# Nanobody replacements against a DUF1871 family protein

The target is a DUF1871 family protein from Streptomyces globisporus: MRTGTGLTEKNLRRLLNEWDPIGVADDVPDEYDCMLAPLLGRLRRGADQAEIADFLRTELVEHFGLTPVPSQPEAMAGRLVALKAEDA

The starting nanobody, numbered sequentially along the chain: EVQLVESGGGVVQPGGSLRLSCAASGSVSNIHSMAWYRQAPGKQRELVALISSRGSTFSADSVKGRFTISRVNAKDTVYLQMNSLRPEDTALYYCYMLQLRGGSSYAYWGQGTLVTVSS

Modelled complex:
Amino acid sequence: MRTGTGLTEKNLRRLLNEWDPIGVADDVPDEYDCMLAPLLGRLRRGADQAEIADFLRTELVEHFGLTPVPSQPEAMAGRLVALKAEDA
Amino acid sequence: EVQLVESGGGVVQPGGSLRLSCAASGSVSNIHSMAWYRQAPGKQRELVALISSRGSTFSADSVKGRFTISRVNAKDTVYLQMNSLRPEDTALYYCYMLQLRGGSSYAYWGQGTLVTVSS
């Protein structure tokens, strides 16, 4: 597995913890690990930014009980799709 | 079927203490995280404290130093020790558990237990 940038669990965890929608990453860096496998699967099969944003929005509402600003899930989805593009 | 059963709420004077507990009814495995949320009348539900399966904890700034979350994984039970209670802690407190099962995650919420801090 390549280090640095690219589509890996390490890089996904880093981005999710930077995103940190419920504000716990500094104390609980593994809270978002439940999203790693679903995101990897979707990104590897070619899910686009809109599909990833819908997944993130669903996770925020249904599994974390949040009402996110609509643009935040799309911006984060763009970062995740870009991570796959770095995986040459 | 999984249900979360909260207990320990009640009426307490300012400066007092309460201990909330919440256990999953039924057989539940792979609980990723457990938490307590609260909702006061006219306010949004807010995260109070969270504990991961590995024991890492978070507490909201408003309760930091006063509330302590803990869990007993073998019993699928989470606790919230509430010390130095203030009137602004009055709220309905909800238990929360996130289960990982079959490659998916499932969120469970309790019905809530009322904490009232008043003389």

None of these binders has been made or tested, so all structures and binding effects are computed predictions.

## L100→F

Binder L100, in CDR3, has no assignable contacts because the starting design has no reliable pose. The replacement is predicted to be neutral. The pose stays uncertain with phenylalanine, and the starting sequence remains the working design.

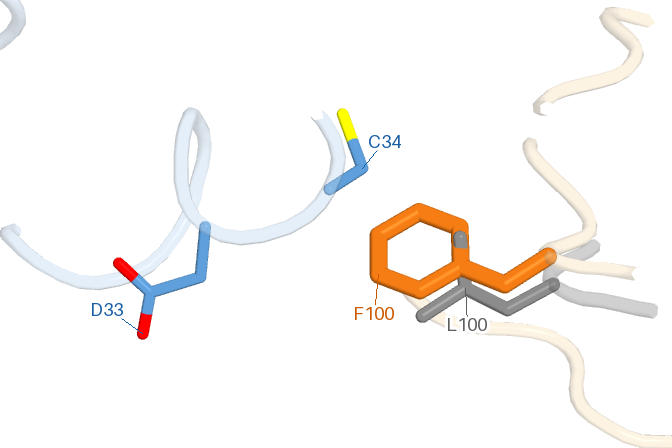
L100→F with target D33 and C34, showing the old side chain in gray, the new one in orange and target residues in blue. Only one of the repeated predictions is pictured each time, with dashes for its possible hydrogen bonds; the text follows the consensus of the predictions, so the two can differ.

## L50→F, L100→D, G103→D and S105→T

Binder L50 lies in CDR2 and the others in CDR3, all without known partners. Together, the replacements are predicted to be deleterious. There is still no dependable pose to explain why, and they are dropped.

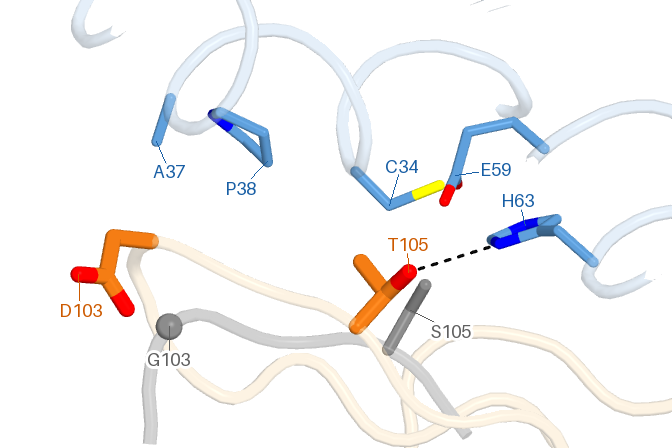
S105→T and G103→D with target C34, A37, P38, E59 and H63.

## L98→R and S105→I

Neither of these CDR3 residues has established contacts. The pair is predicted to be strongly beneficial and becomes the working design.

A defined pose emerges. Binder R98 forms a salt bridge with target E59 and lies against C34 and F64, while I105 nestles among target C34, M35, P38 and H63. A positive charge plausibly suits this acidic surface, and isoleucine its nonpolar patch, though this variant cannot divide the credit.

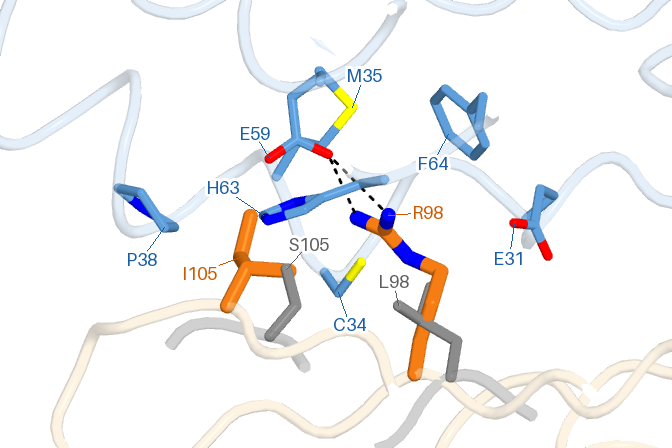
S105→I and L98→R with target E31, C34, M35, P38, E59, H63 and F64.

## L50→I and A107→M

Binder L50 rests on target V28 and E31, and A107, in CDR3, on target H63. The prediction is strongly deleterious, so both stay. The pose becomes unreliable. Branching near the backbone at 50 or extra bulk at 107 could spoil a close fit.

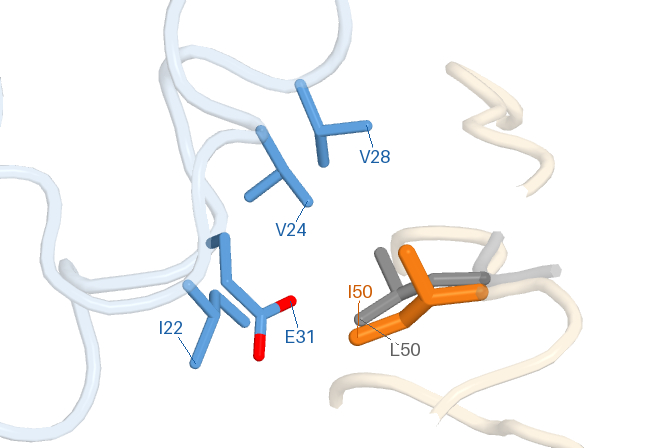
L50→I with target I22, V24, V28 and E31.

## T57→Y

In CDR2, binder T57 only grazes target D27 and V28. This variant is predicted to be neutral and is not kept. Tyrosine makes the same faint contacts, suggesting that the larger ring finds little to grip.

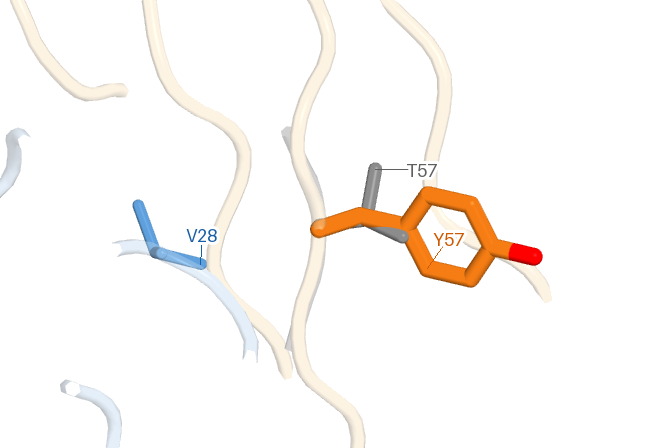
T57→Y with target V28.

## R54→K

Binder R54, in CDR2, leans on target D30. Lysine is predicted to be beneficial and joins the working design. It keeps the positive charge but only brushes D30, so the contacts do not explain the gain.

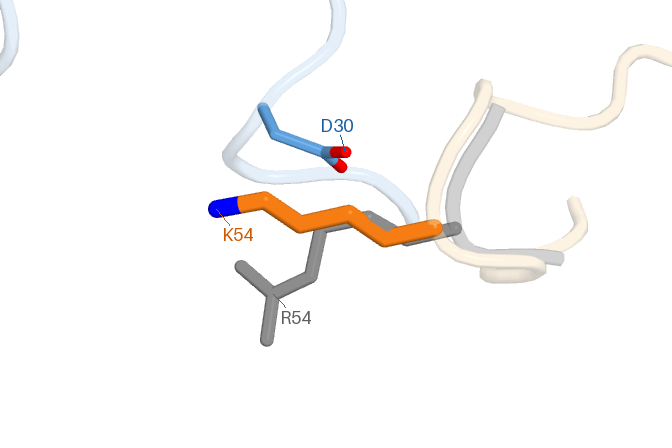
R54→K with target D30.

## A107→P

Binder A107 sits against target H63. Proline here is predicted to be strongly deleterious, and alanine stays.

P107 leaves H63 and just reaches target E62. Binder Y37 and R98 gain contact with target F64 and C34, respectively, but binder F58 loses target D27. Proline's constrained backbone may reshape CDR3 and shift the whole binder.

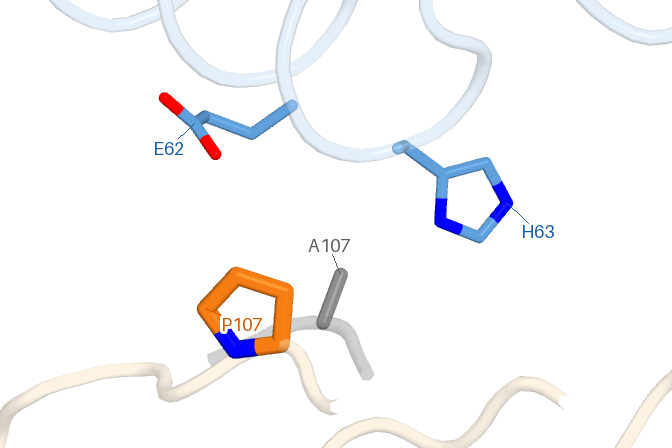
A107→P with target E62 and H63.

## R98→N

In the working design, binder R98 forms salt bridges with target E31 and E59 and contacts F64. The predicted effect of asparagine is strongly deleterious, and it is discarded.

N98 only skims target E31 and C34, while binder F58 and L100 lose target D27 and C34, respectively. A short, uncharged side chain probably cannot span the glutamates as arginine does.

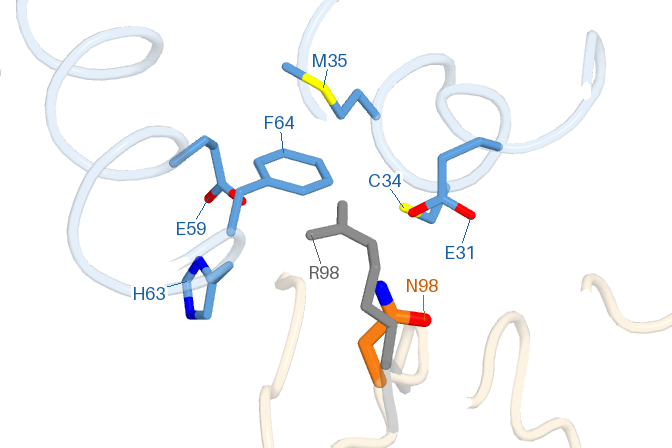
R98→N with target E31, C34, M35, E59, H63 and F64.

## S33→G, T57→Y, G103→D and I105→Y

Binder S33, in CDR1, hydrogen-bonds to target E31. T57 lightly touches target D27 and V28, and G103 target P38. I105 contacts target C34, M35, P38, F55, E59 and H63, with a backbone hydrogen bond to H63.

This set is predicted to be strongly deleterious and is rejected. No reliable pose remains. Losing the serine hydroxyl or crowding the site at 105 could be responsible, but neither is isolated.

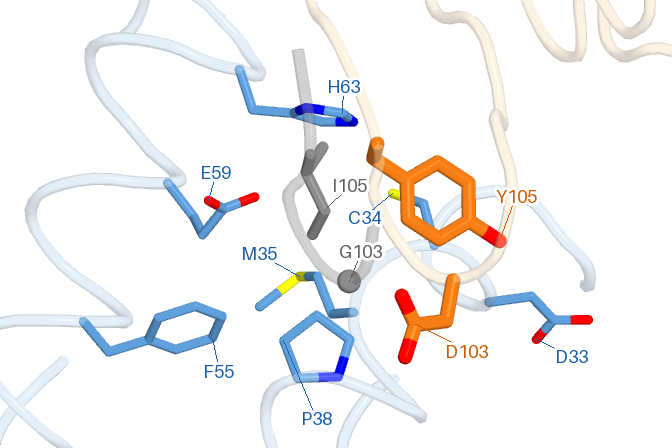
I105→Y and G103→D with target D33, C34, M35, P38, F55, E59 and H63.

## I105→T

Binder I105 covers the target patch around M35, P38 and F55. Threonine is predicted to be deleterious, so isoleucine stays.

T105 keeps target C34 and hydrogen-bonds to E59 and H63, but gives up M35, P38 and F55. Although similarly branched, it is smaller and polar, and its hydrogen bonds apparently cannot repay the lost hydrophobic contact.

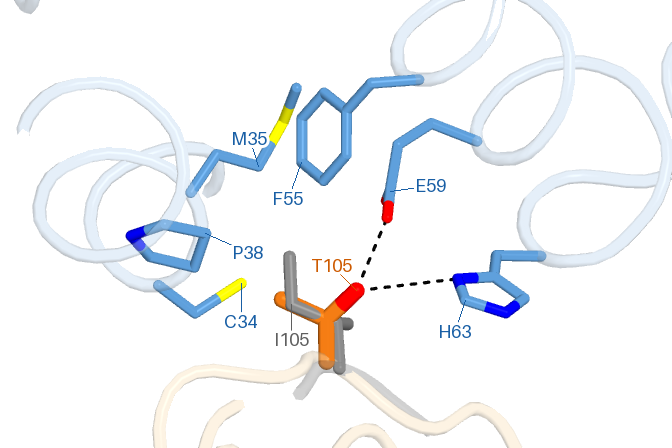
I105→T with target C34, M35, P38, F55, E59 and H63.

## F58→K and I105→F

Binder F58, in CDR2, lies against target V24 and D27, while I105 fills the nonpolar patch. The combination is predicted to be strongly deleterious and is set aside.

K58 keeps its partners and adds a salt bridge to D27, but F105 retains only target C34. Binder W109 gains target F64 and G65, while binder S52, S56 and L100 lose contacts. The ring may fit poorly and displace the binder, though K58 could also contribute.

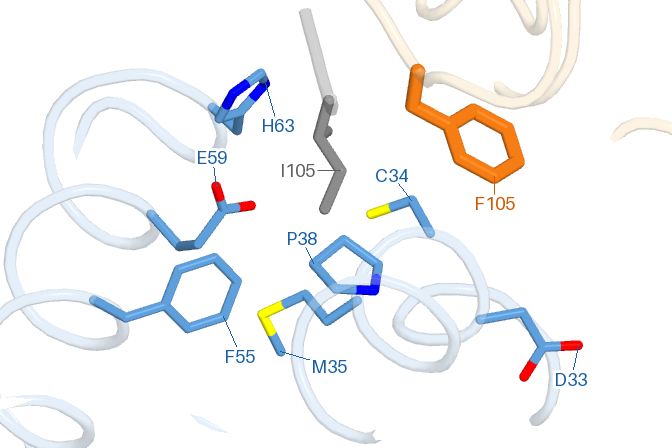
I105→F with target D33, C34, M35, P38, F55, E59 and H63.

## S56→V

Binder S56, in CDR2, touches target V28. Valine is predicted to be deleterious and is not adopted. It still meets V28, but the hydrogen bond from binder S52 to target D30 disappears. A branched, nonpolar group may disturb this polar corner.

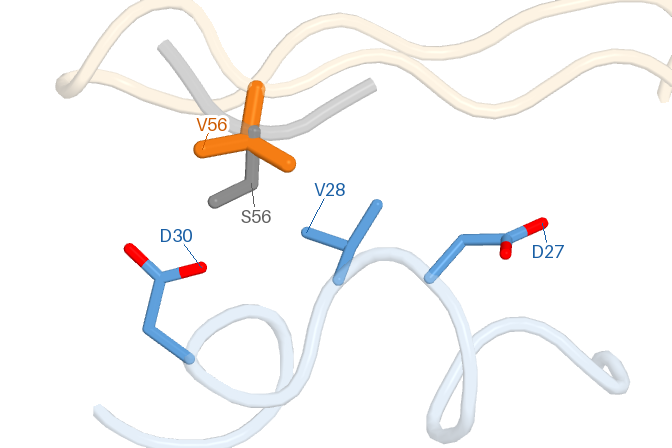
S56→V with target D27, V28 and D30.

## S56→N, Q99→M, L100→S and G103→D

Binder S56 contacts target V28. In CDR3, Q99 has no consistent partner, L100 rests on target C34 and G103 grazes target P38. The combination is predicted to be beneficial, and all four replacements enter the working design.

N56 keeps V28 and adds a hydrogen bond to target D30. M99 has no consistent partner either, S100 brushes C34, and D103 skims target A37, P38 and R42. Binder H32, K54 and R98 gain contact with target E31, D30 and C34, respectively. The asparagine amide is a plausible contributor, but the replacements cannot be credited separately.

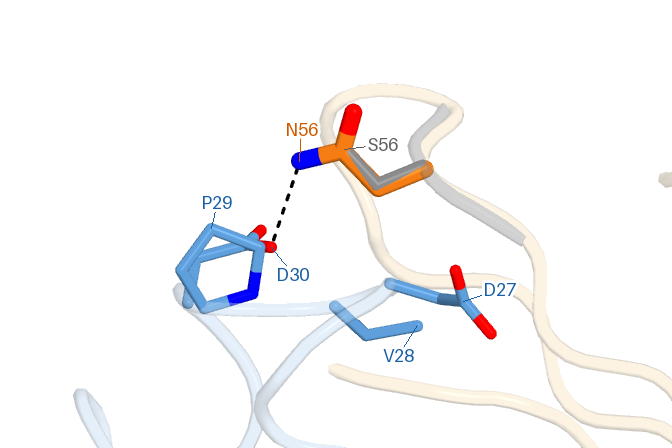
S56→N with target D27, V28, P29 and D30.

## Y96→S and R98→V

Binder Y96, in CDR3, lies against target H63 and hydrogen-bonds to its backbone. R98 bridges target E31 and E59 and contacts C34 and F64. A deleterious effect is predicted, so both stay.

S96 has no lasting contact, and V98 reaches only H63. Binder W109 gains target F64, but F58 loses target D27 and I105 loses its backbone hydrogen bond. The shorter side chains probably lack the reach, and valine the charge, that this site favors.

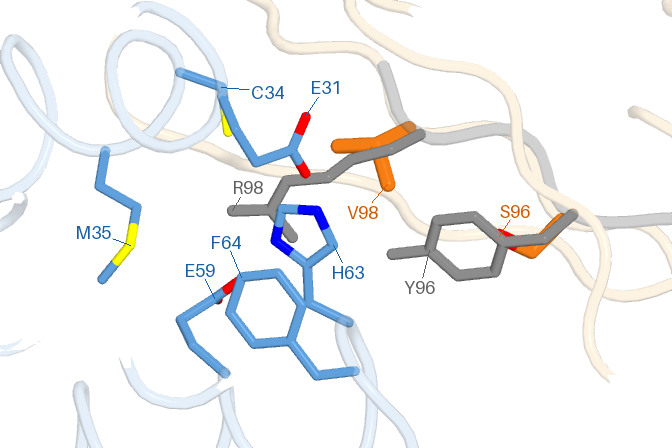
R98→V and Y96→S with target E31, C34, M35, E59, H63 and F64.

## I105→S

Binder I105 now contacts target M35, P38, F55, E59 and H63. Restoring the original serine is predicted to be strongly deleterious, and isoleucine is retained.

S105 merely grazes target C34. Binder R98 gains target H63 but loses its salt bridge to E31, while binder H32 and F58 also lose contacts. Isoleucine's nonpolar bulk thus appears to steady the wider interface.

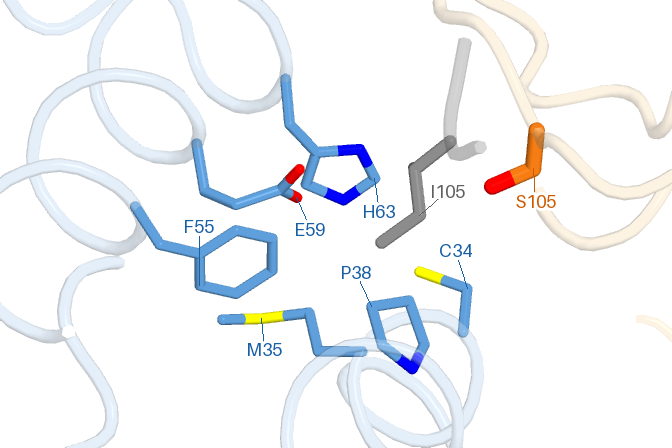
I105→S with target C34, M35, P38, F55, E59 and H63.

## S33→R

Binder S33 hydrogen-bonds to target E31. For arginine, the prediction is strongly deleterious, so serine stays.

R33 forms a salt bridge with E31, hydrogen-bonds to target H63 and contacts F64. However, neighboring binder H32 loses its hydrogen bonds to the target backbone at D30 and E31. The long side chain may push CDR1 out of place, costing more than it adds.

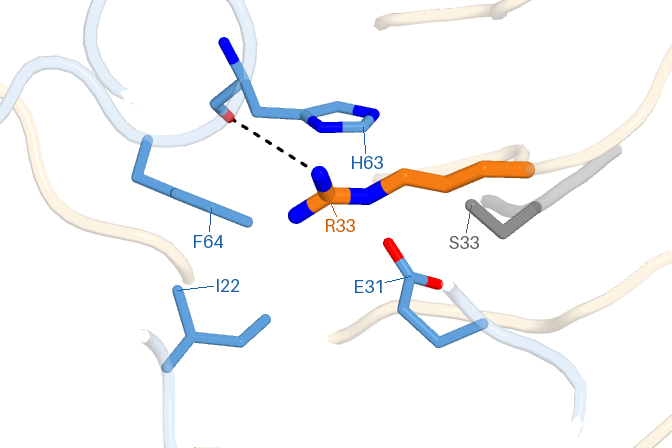
S33→R with target I22, E31, H63 and F64.

## S29→T, H32→Y, K54→R and N56→S

In CDR1, binder S29 has no steady partner, while H32 hydrogen-bonds to the backbone of target D30 and E31 and contacts E31 and C34. K54 touches target D30, and N56 contacts target V28 and hydrogen-bonds to D30. This variant is predicted to be strongly deleterious and is dropped.

T29 still has no partner, binder Y32 keeps only C34, and S56 only V28. R54 gains salt bridges to target D30 and D33, but R98 loses its bridge to E31. Lost hydrogen bonds may outweigh the new charge pairs, though no single replacement can be blamed.

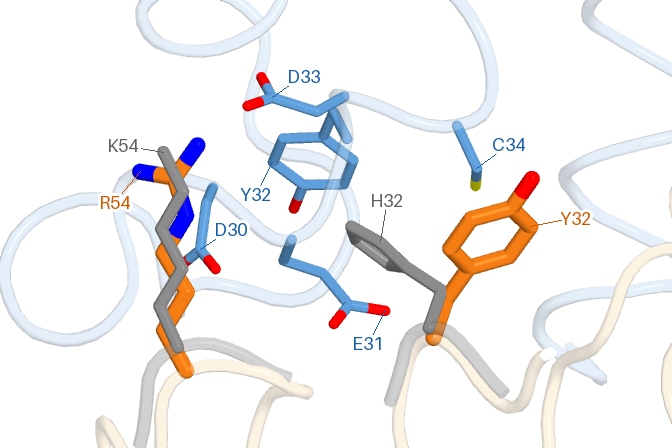
H32→Y and K54→R with target D30, E31, Y32, D33 and C34.

## What the predictions favor

The best design overall carries R54→K, S56→N, L98→R, Q99→M, L100→S, G103→D and S105→I: EVQLVESGGGVVQPGGSLRLSCAASGSVSNIHSMAWYRQAPGKQRELVALISSKGNTFSADSVKGRFTISRVNAKDTVYLQMNSLRPEDTALYYCYMRMSRGDSIYAYWGQGTLVTVSS

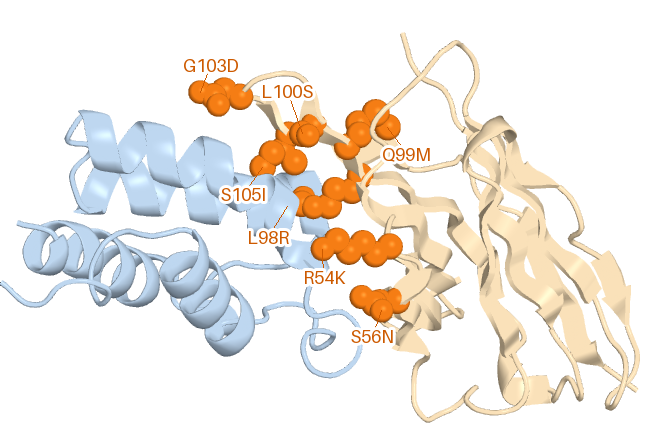
The final complex, with the target pale blue, the binder pale orange and side chains that differ from the start as orange spheres.

Its predicted binding is far better than the start's, with moderate confidence in the interface.

In CDR3, the predictions favor a long, positive side chain at binder position 98, between target E31 and E59, and a branched hydrophobic one at 105, against target M35, P38 and F55. Aromatic Y96 and small A107 support these at target H63.

In CDR1 and CDR2, they favor the hydrogen-bonding H32, S33, S52 and N56 facing target D30 and E31, with lysine over arginine at 54. Binder L50 and F58 supply nonpolar contact with target V28 and V24, respectively.

The predictions disfavor small polar residues at 105, short uncharged ones at 98, proline at 107, valine at 56 and arginine at 33. Aromatics at 105 also fare poorly, though only in combinations. Even on this acidic target, an added salt bridge is no assurance of better predicted binding when existing contacts are lost.